Q: The target is a bacterial DUF192 domain-containing protein: MSVVRPLPTARIFAAVASALVSAAACNSGSSPHVVLTSADGAIPVEVELALTREDQARGLMYRESMPENHGMLFVFADNQDRSFWMKNTPLPLDIIYIGEDARIVSIAQNTTPYSTRAIPSRAPARYVLEVNGGFCRRRGIKVGSEVDLPALPEGSTERGPDS

The starting design is a 73-residue minibinder: NEELRRFFAEMDAIREKMQGAVERHARKLEERIESGDDPEEAREALRKLEEDYRETVEEYEEEYERRKRELTQ

Co-folded model of the target and the binder:
């Protein structure tokens, strides 16, 4: 079941307002990384973490582009079936469902922008990684591949969207 | 009234953004076909994109008409 039908707000587009964030968090280290394993080696991907219900509901909505080796890592409190969608999402994505054992259980490739069709994990997933559409094909990332996850905050996960 | 006009303006804007995003994605797939970069897979992806887009537009139009009826009731 889709979690959110209405659009709460879309006013937080000013990523350039980072001047305030820079003053507060300019000394934090590099962004966390996920390392994906392919036949040709390890592929680091910088990630934004989606830890709260609000961040997870928004996801990459309204995002029109992101760097090639960049993504969003959704972290859930439990390992269960997931259902994602492309609502309000202009950027084509590959949606990578990752099990509790840190292995890829399924990949939805080249998702259609704006589609509200449910995209199921087809197996329980505790983590979901969204990257640019076509990434998995270009890099040879396949189901069963191991994922090296970053250190995650303890108790940082919230319940995911109800299904 | 104003609420109705705002609703239609927002829905038109979403429709335009959706079409633009799909066209950009389609153009990238077409470029892969022309350059010979895994062209058969790119053709399959393009067919999928067109099918998904058609279904999405239909769902959007159904929701649009349902919402319109609610607001004009």
């Amino acid at each position: 079941m889709s979690v959110v039908r209405p659009l709460p707000t879309a006013r937080i587009f000013a990523a350039v307002a980072s001047a305030l964030v820079s003053a507060a968090a300019c000394n934090s280290g590099s962004s966390p990384h996920v390392v994906l394993t392919s036949a040709d080696g390890a592929i680091p991907v910088e990630v934004e973490l989606a830890l709260t219900r609000e961040d997870q509901a928004r996801g990459l909505m309204y995002r029109e582009s992101m760097p090639e080796n960049h993504g969003m890592l959704f972290v859930f409190a439990d390992n269960q079936d997931r259902s994602f969608w492309m609502k309000n999402t202009p950027l084509p994505l590959d949606i990578i469902y990752i099990g509790e054992d840190a292995r890829i259980v399924s990949i939805a490739q080249n998702t259609t922008p704006y589609s509200t069709r449910a995209i199921p994990s087809r197996a329980p997933a505790r983590y979901v990684l969204e990257v640019n559409g076509g990434f998995c094909r270009r890099r040879g990332i396949k189901v069963g591949s191991e994922v090296d996850l970053p250190a995650l905050p303890e108790g940082s996960t919230e319940r995911g969207p109800d299904s | 009234n104003e609420e109705l006009r705002r609703f239609f303006a927002e829905m038109d804007a979403i429709r335009e953004k959706m079409q633009g995003a799909v066209e950009r994605h389609a153009r990238k797939l077409e470029e892969r076909i022309e350059s010979g970069d895994d062209p058969e897979e790119a053709r399959e992806a393009l067919r999928k994109l067109e099918e998904d887009y058609r279904e999405t537009v239909e769902e959007y139009e159904e929701e649009y008409e349902r919402r319109k009826r609610e607001l004009t009731q």

How does it sit?

A: The structures here are models, so every effect on binding is a prediction rather than a measurement. Two binder helices lie against target loops. On helix 1, M18, A21 and H25 cover the target's P90, P92, P113 and Y114. Helix 2 follows the target's T112, S115, T116 and R117, while residues around the binder's connecting loop meet target R137. Each mutant is compared with the reference, the best design so far.

Q: Binder L49 rests on target T112, and T56 on target S115. What does L49Y/T56I do to the predicted interaction?

A: It loosens it greatly, leaving no reliable pose. Tyrosine may be too bulky, or isoleucine ill-suited to a polar neighbour.

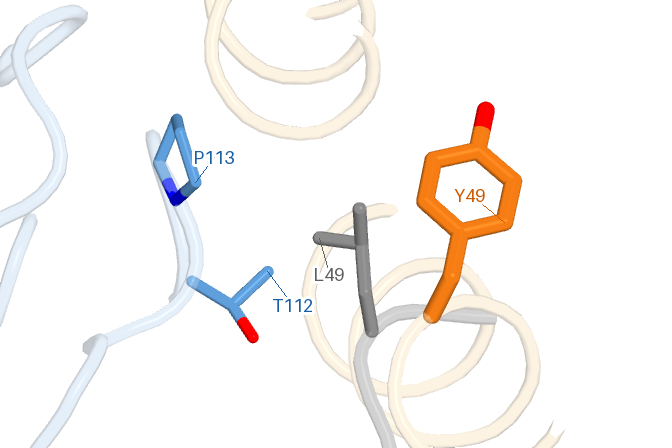
L49Y overlaid on the earlier pose near target T112 and P113, with the old side chain gray, the new orange and target residues blue. Dashes in these pictures mark polar contacts in a single prediction; the discussion ignores those that don't recur across predictions.

Q: Binder A21 nestles against target P90, P113 and Y114, R32 and D38 meet R137, and T56 touches S115. Is A21W/R32W/D38W/T56Y predicted to outperform the reference?

A: No, it falls far short, with no trustworthy placement. So many large rings probably crowd the interface.

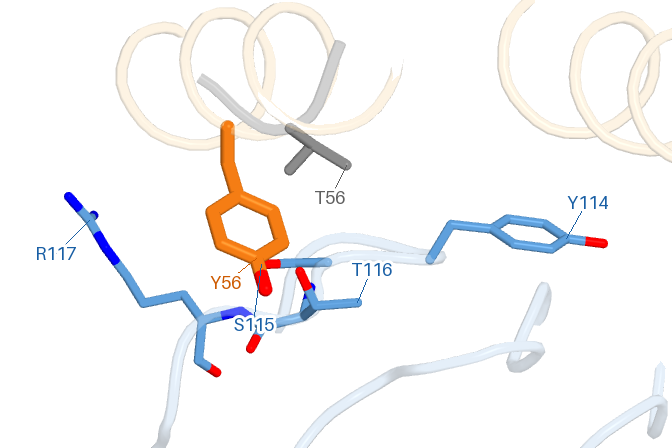
T56Y overlaid on the earlier pose near target Y114 through R117.

Q: Binder E23 has no steady contact, and E59 hydrogen-bonds to target T116. Is E23R/E59Y predicted to bind more strongly or weakly?

A: Much more strongly, and it becomes the reference. Y59 packs on T116, binder T56 gains a hydrogen bond to that residue's backbone, and L49 eases off T112. R23 stays clear, so the ring seating helix 2 is the likelier cause, though neither edit appears alone.

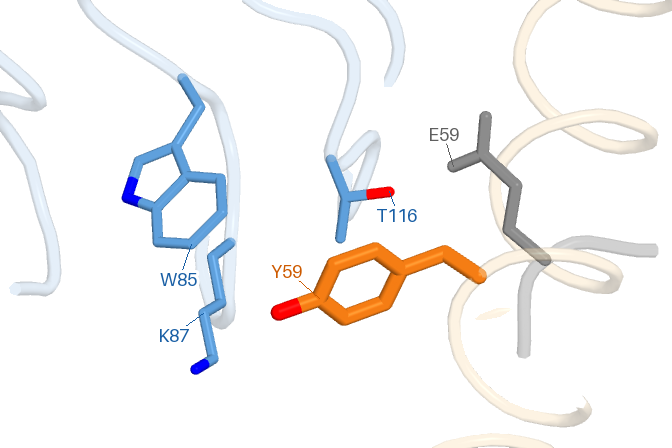
E59Y with target W85, K87 and T116.

Q: Binder E41 now forms a salt bridge with target R137. How does E41H affect the modelled interaction?

A: It loosens it. Histidine still touches R137, but the lost charge pairing seems to outweigh a new bridge between binder R24 and target E64.

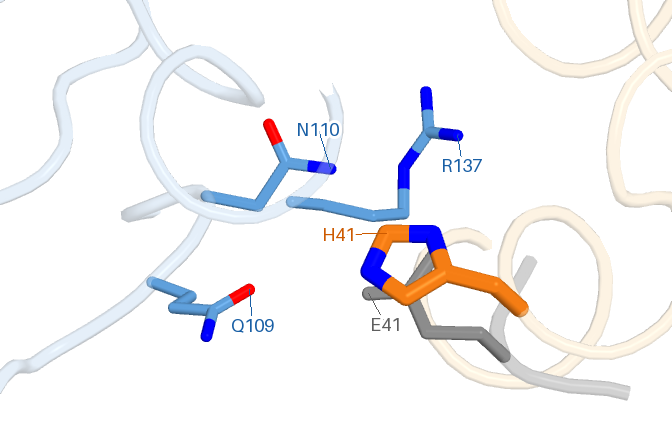
E41H with target Q109, N110 and R137.

Q: Binder K17 lies against target Y114. Does K17A beat the reference in the predictions?

A: No, it is on par, so the reference stays. Alanine still touches Y114, suggesting that lysine's length and charge add little.

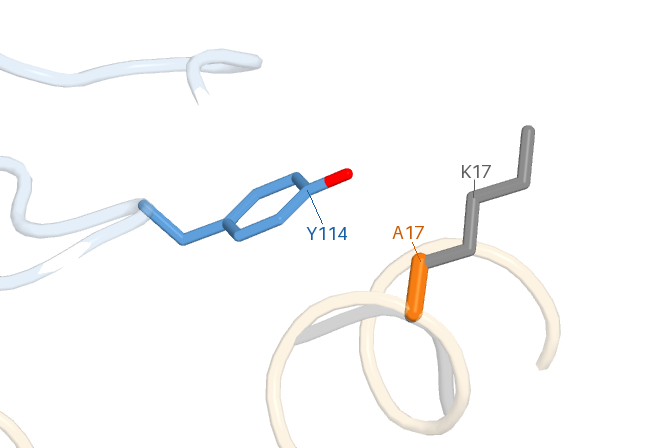
K17A with target Y114.

Q: Binder L49 grazes target T112, while D52 hydrogen-bonds to it and pairs with R117. Is L49Y/D52H expected to be stronger or weaker?

A: Far weaker, with no dependable pose. Losing aspartate's charge could explain this, as could the tyrosine, present in an earlier mutant that also loses its pose.

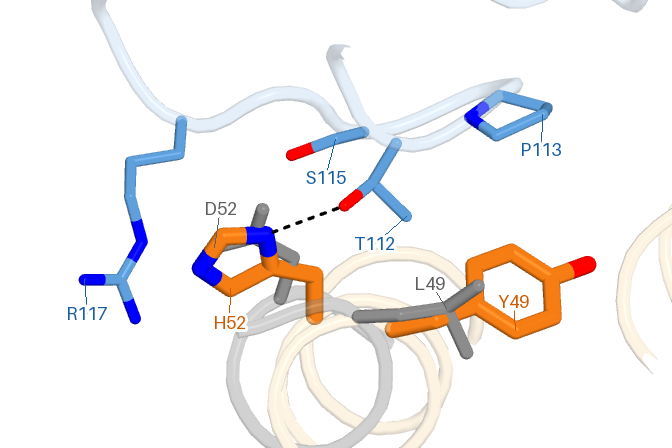
D52H and L49Y with target T112, P113, S115 and R117.

Q: Binder E41 and E55 pair with target R137 and R117, L49 brushes T112, and Y59 lies on T116. What is predicted for E41H/L49M/E55K/Y59F?

A: A looser interaction. M49 packs on T112 and F59 keeps T116, but H41 loses its bridge and K55 leaves R117. Removing acids from beside arginines is a plausible cause, and E41H already hurts alone.

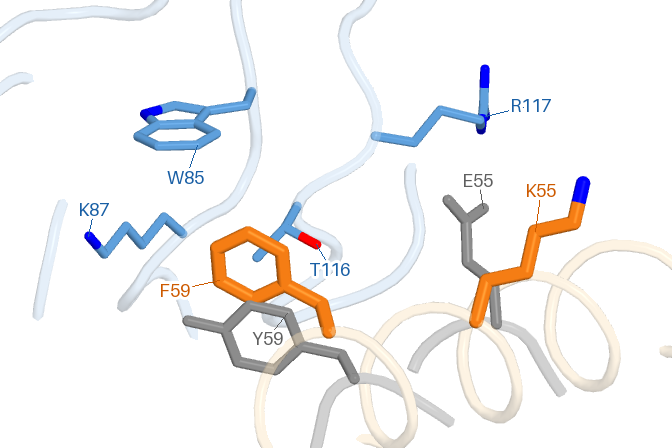
Y59F and E55K with target W85, K87, T116 and R117.

Q: Back at binder K17, beside target Y114, is K17F predicted to outperform the reference?

A: No, it underperforms. Phenylalanine only skims Y114, so it apparently adds bulk without useful ring stacking.

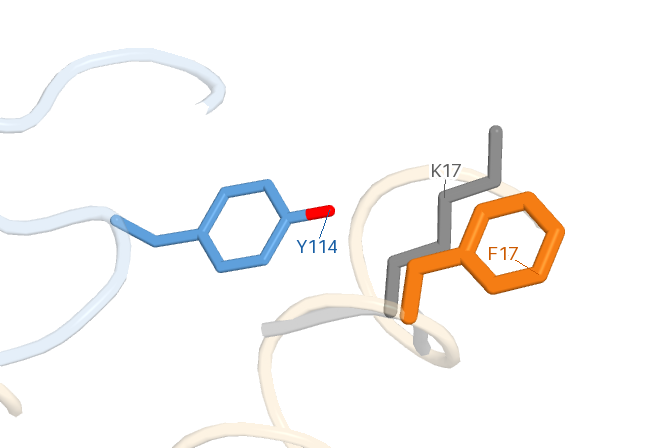
K17F with target Y114.

Q: Binder L49 has only a glancing contact with target T112. Is L49A stronger or weaker in the model?

A: Stronger, and it is the new reference. Alanine touches T112 just as lightly, so the contacts don't explain the gain. Perhaps a smaller side chain lets the helix settle.

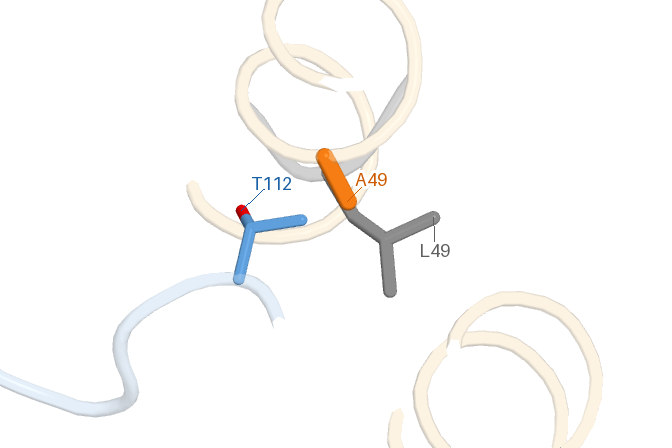
L49A with target T112.

Q: Binder K17 meets target Y114, R32 and E41 lie by R137, and D52 holds T112, S115 and R117. What does K17R/R32Q/E41R/D52G do to the predicted interaction?

A: It loosens it severely, and no clear pose emerges. Glycine removes D52's polar contacts and may destabilise the helix, while R41 could repel R137.

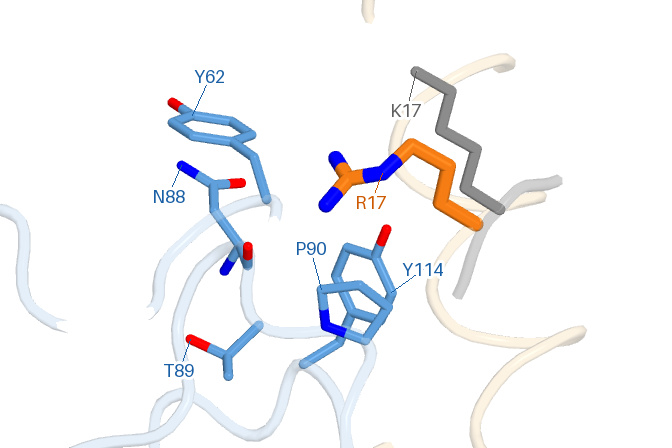
K17R overlaid on the earlier pose near target N88, P90 and Y114.

Q: Binder E41 brushes target Q109, N110 and R137, A49 grazes T112, D52 grips T112 and R117, and Y60 rests on T116. Is E41G/A49G/D52E/Y60I expected to do better?

A: No, far worse. E52 keeps the polar contacts and adds a hydrogen bond to S115, but G41 and I60 lose touch. Those losses, or glycines loosening helix 2, may be responsible.

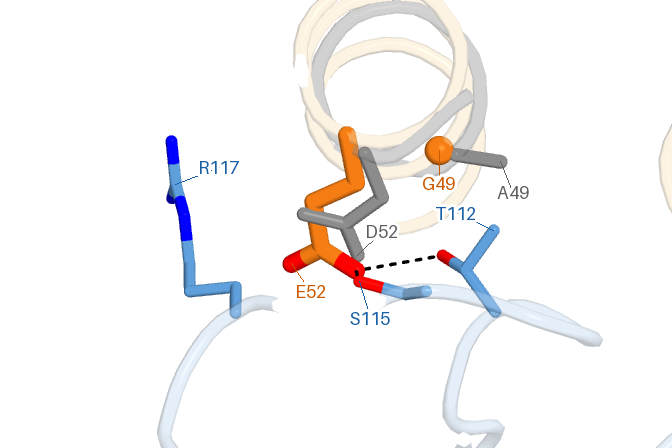
D52E and A49G with target T112, S115 and R117, the old binder overlaid on the new pose.

Q: Binder V22 skims target T112 and P113, D52 bridges to R117, Y59 touches W85 and T116, and Y60 touches T116. Is V22L/D52E/Y59H/Y60L stronger or weaker by prediction?

A: Much weaker. E52 again makes its contacts and H59 hydrogen-bonds to T116, but L22 and L60 disengage, and T56 loses its bond to the target backbone. The tyrosines' packing may be missed, though the longer acid could also displace the helix.

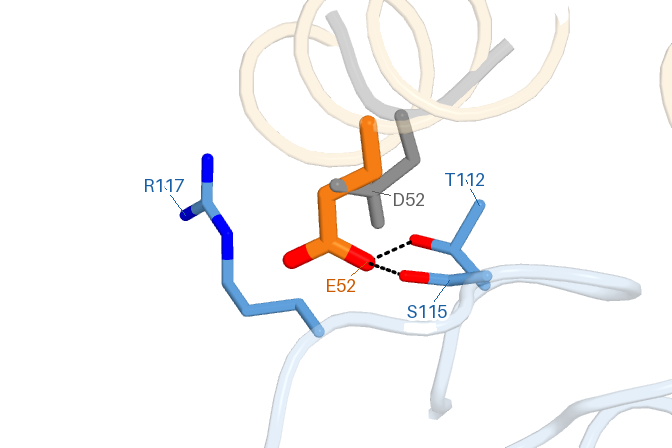
D52E with target T112, S115 and R117, the old binder overlaid on the new pose.

Q: Binder E55 forms a salt bridge with target R117. How does E55R change the modelled interaction?

A: It loosens it sharply. R55 finds no steady partner, the pose shifts, and binder D52 also loses its bridge to R117. Repulsion between the arginines is the likely reason, consistent with K55 leaving R117 earlier.

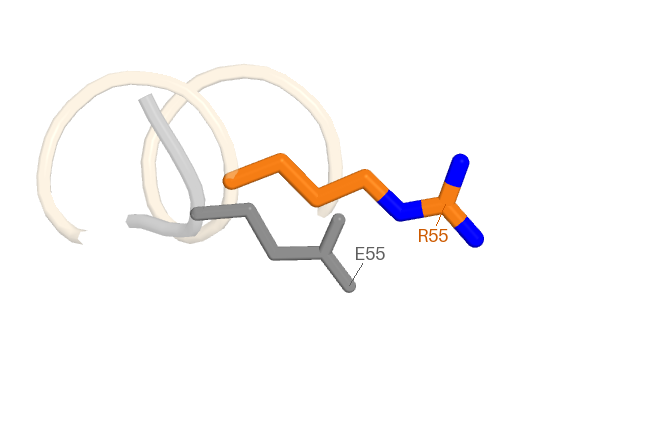
E55R, with the old binder overlaid on the new pose and no target residue close enough to draw.

Q: Binder R32 lies against target R137 despite their like charges, and D37 pairs with R137. Is R32V/D37W predicted to outperform the reference?

A: No, it does far worse and has no convincing pose. Any relief from repulsion seems outweighed by losing the acid, losing R32's packing or adding bulk to the loop.

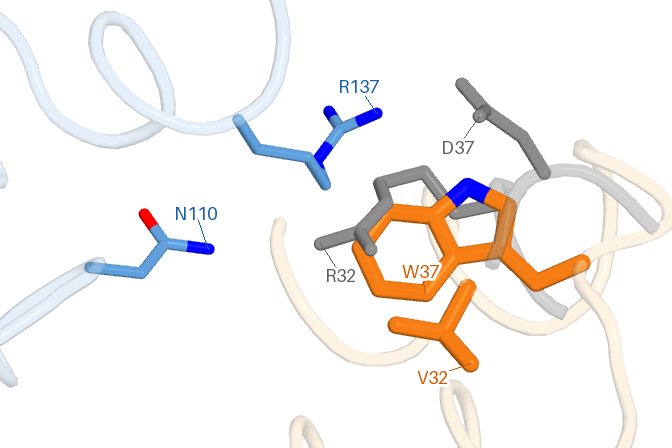
R32V and D37W overlaid on the earlier pose near target N110 and R137.

Q: Binder K17 touches target Y114, while Q19, A45 and E58 have no steady contacts. Is K17A/Q19E/A45Q/E58R computed to be stronger or weaker?

A: Stronger, so all these edits carry forward. Q45 packs on target N110 and hydrogen-bonds to it, as suits neighbouring amides. A17 keeps Y114, while E19 and R58 stay clear. With K17A neutral earlier, Q45 is the likeliest contributor, though it is not isolated.

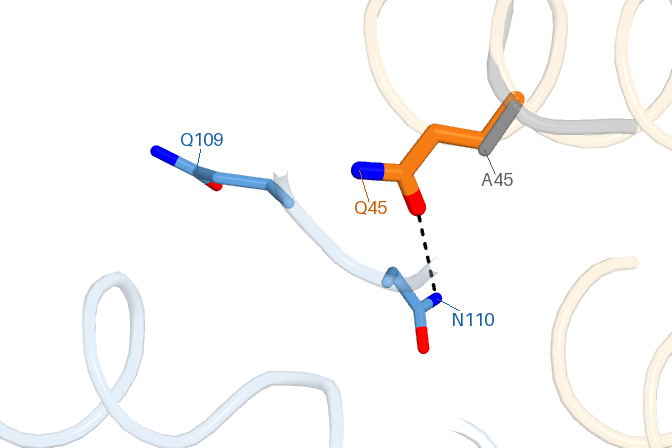
A45Q with target Q109 and N110.

Q: Binder Y60 packs on target T116. What does Y60F do to the predicted interaction?

A: It loosens it. F60 loses T116, and binder E55 loses its bridge to R117. Only a hydroxyl is removed, so that group may help position the ring among polar neighbours.

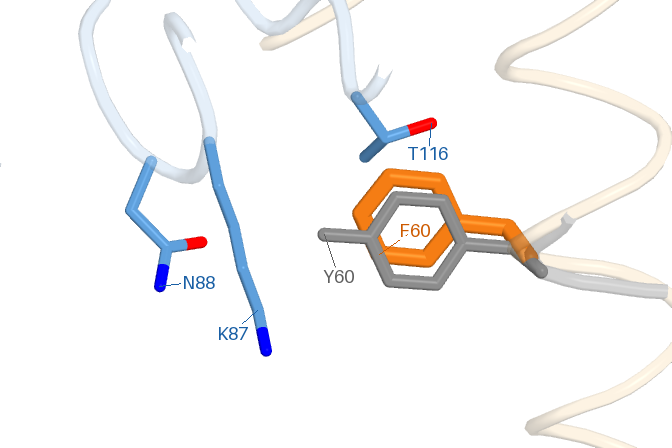
Y60F with target K87, N88 and T116.

Q: Binder D37 pairs with target R137, and Y60 sits on T116. Does D37A/Y60R come out ahead in the predictions?

A: No, it underperforms. R60 hydrogen-bonds to target N88 and binder E55 gains packing on R117, but these apparently don't repay the lost R137 bridge and T116 contact.

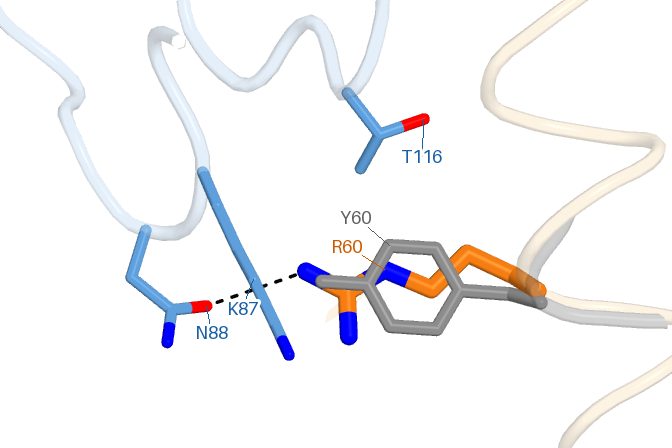
Y60R with target K87, N88 and T116.

Q: Binder A21 fits against target P90, P113 and Y114, and A49 grazes T112. Is A21G/A49L expected to be stronger or weaker?

A: Far weaker, with no reliable pose. Restoring leucine undoes an earlier gain, but leucine designs do dock, so losing A21's methyl and helical stability probably matters too.

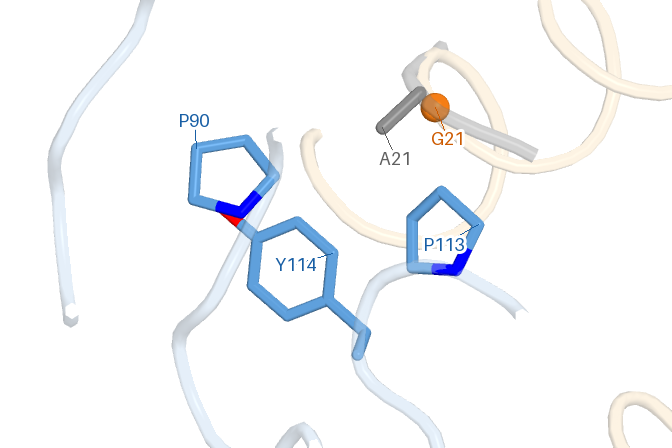
A21G overlaid on the earlier pose near target P90, P113 and Y114.

Q: Which design is best overall?

A: The one carrying K17A/Q19E/E23R/A45Q/L49A/E58R/E59Y, predicted to bind far better than the start, with a confidently modelled interface: NEELRRFFAEMDAIREAMEGAVRRHARKLEERIESGDDPEEAREQLRKAEEDYRETVRYYEEEYERRKRELTQ

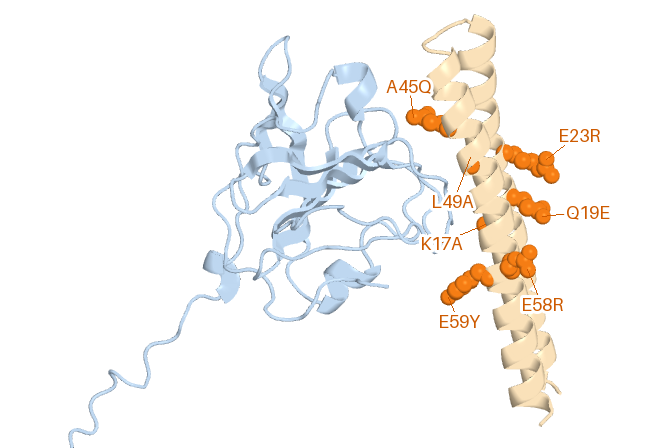
The final complex, with the target pale blue, the binder pale orange and side chains changed from the start as orange spheres.

Q: What does this target want from a binder?

A: The predictions favor close packing on the target's prolines and Y114, supplied by binder M18, A21 and H25, with alanine sufficient at 17. They favor acids facing the target's arginines: binder E51, D52 and E55 at R117, and D37 near R137, with E41 worth keeping. Around target T116, the preferred set is binder T56, Y59 and Y60. Alanine suits binder position 49, and glutamine at 45 offers target N110 a hydrogen bond.

They disfavor a positive charge at binder position 55, phenylalanine at 17 or 60, and histidine at 41. New glycines in the helices and large rings at 21, 49 or 56 also look risky, though that evidence comes only from combined edits.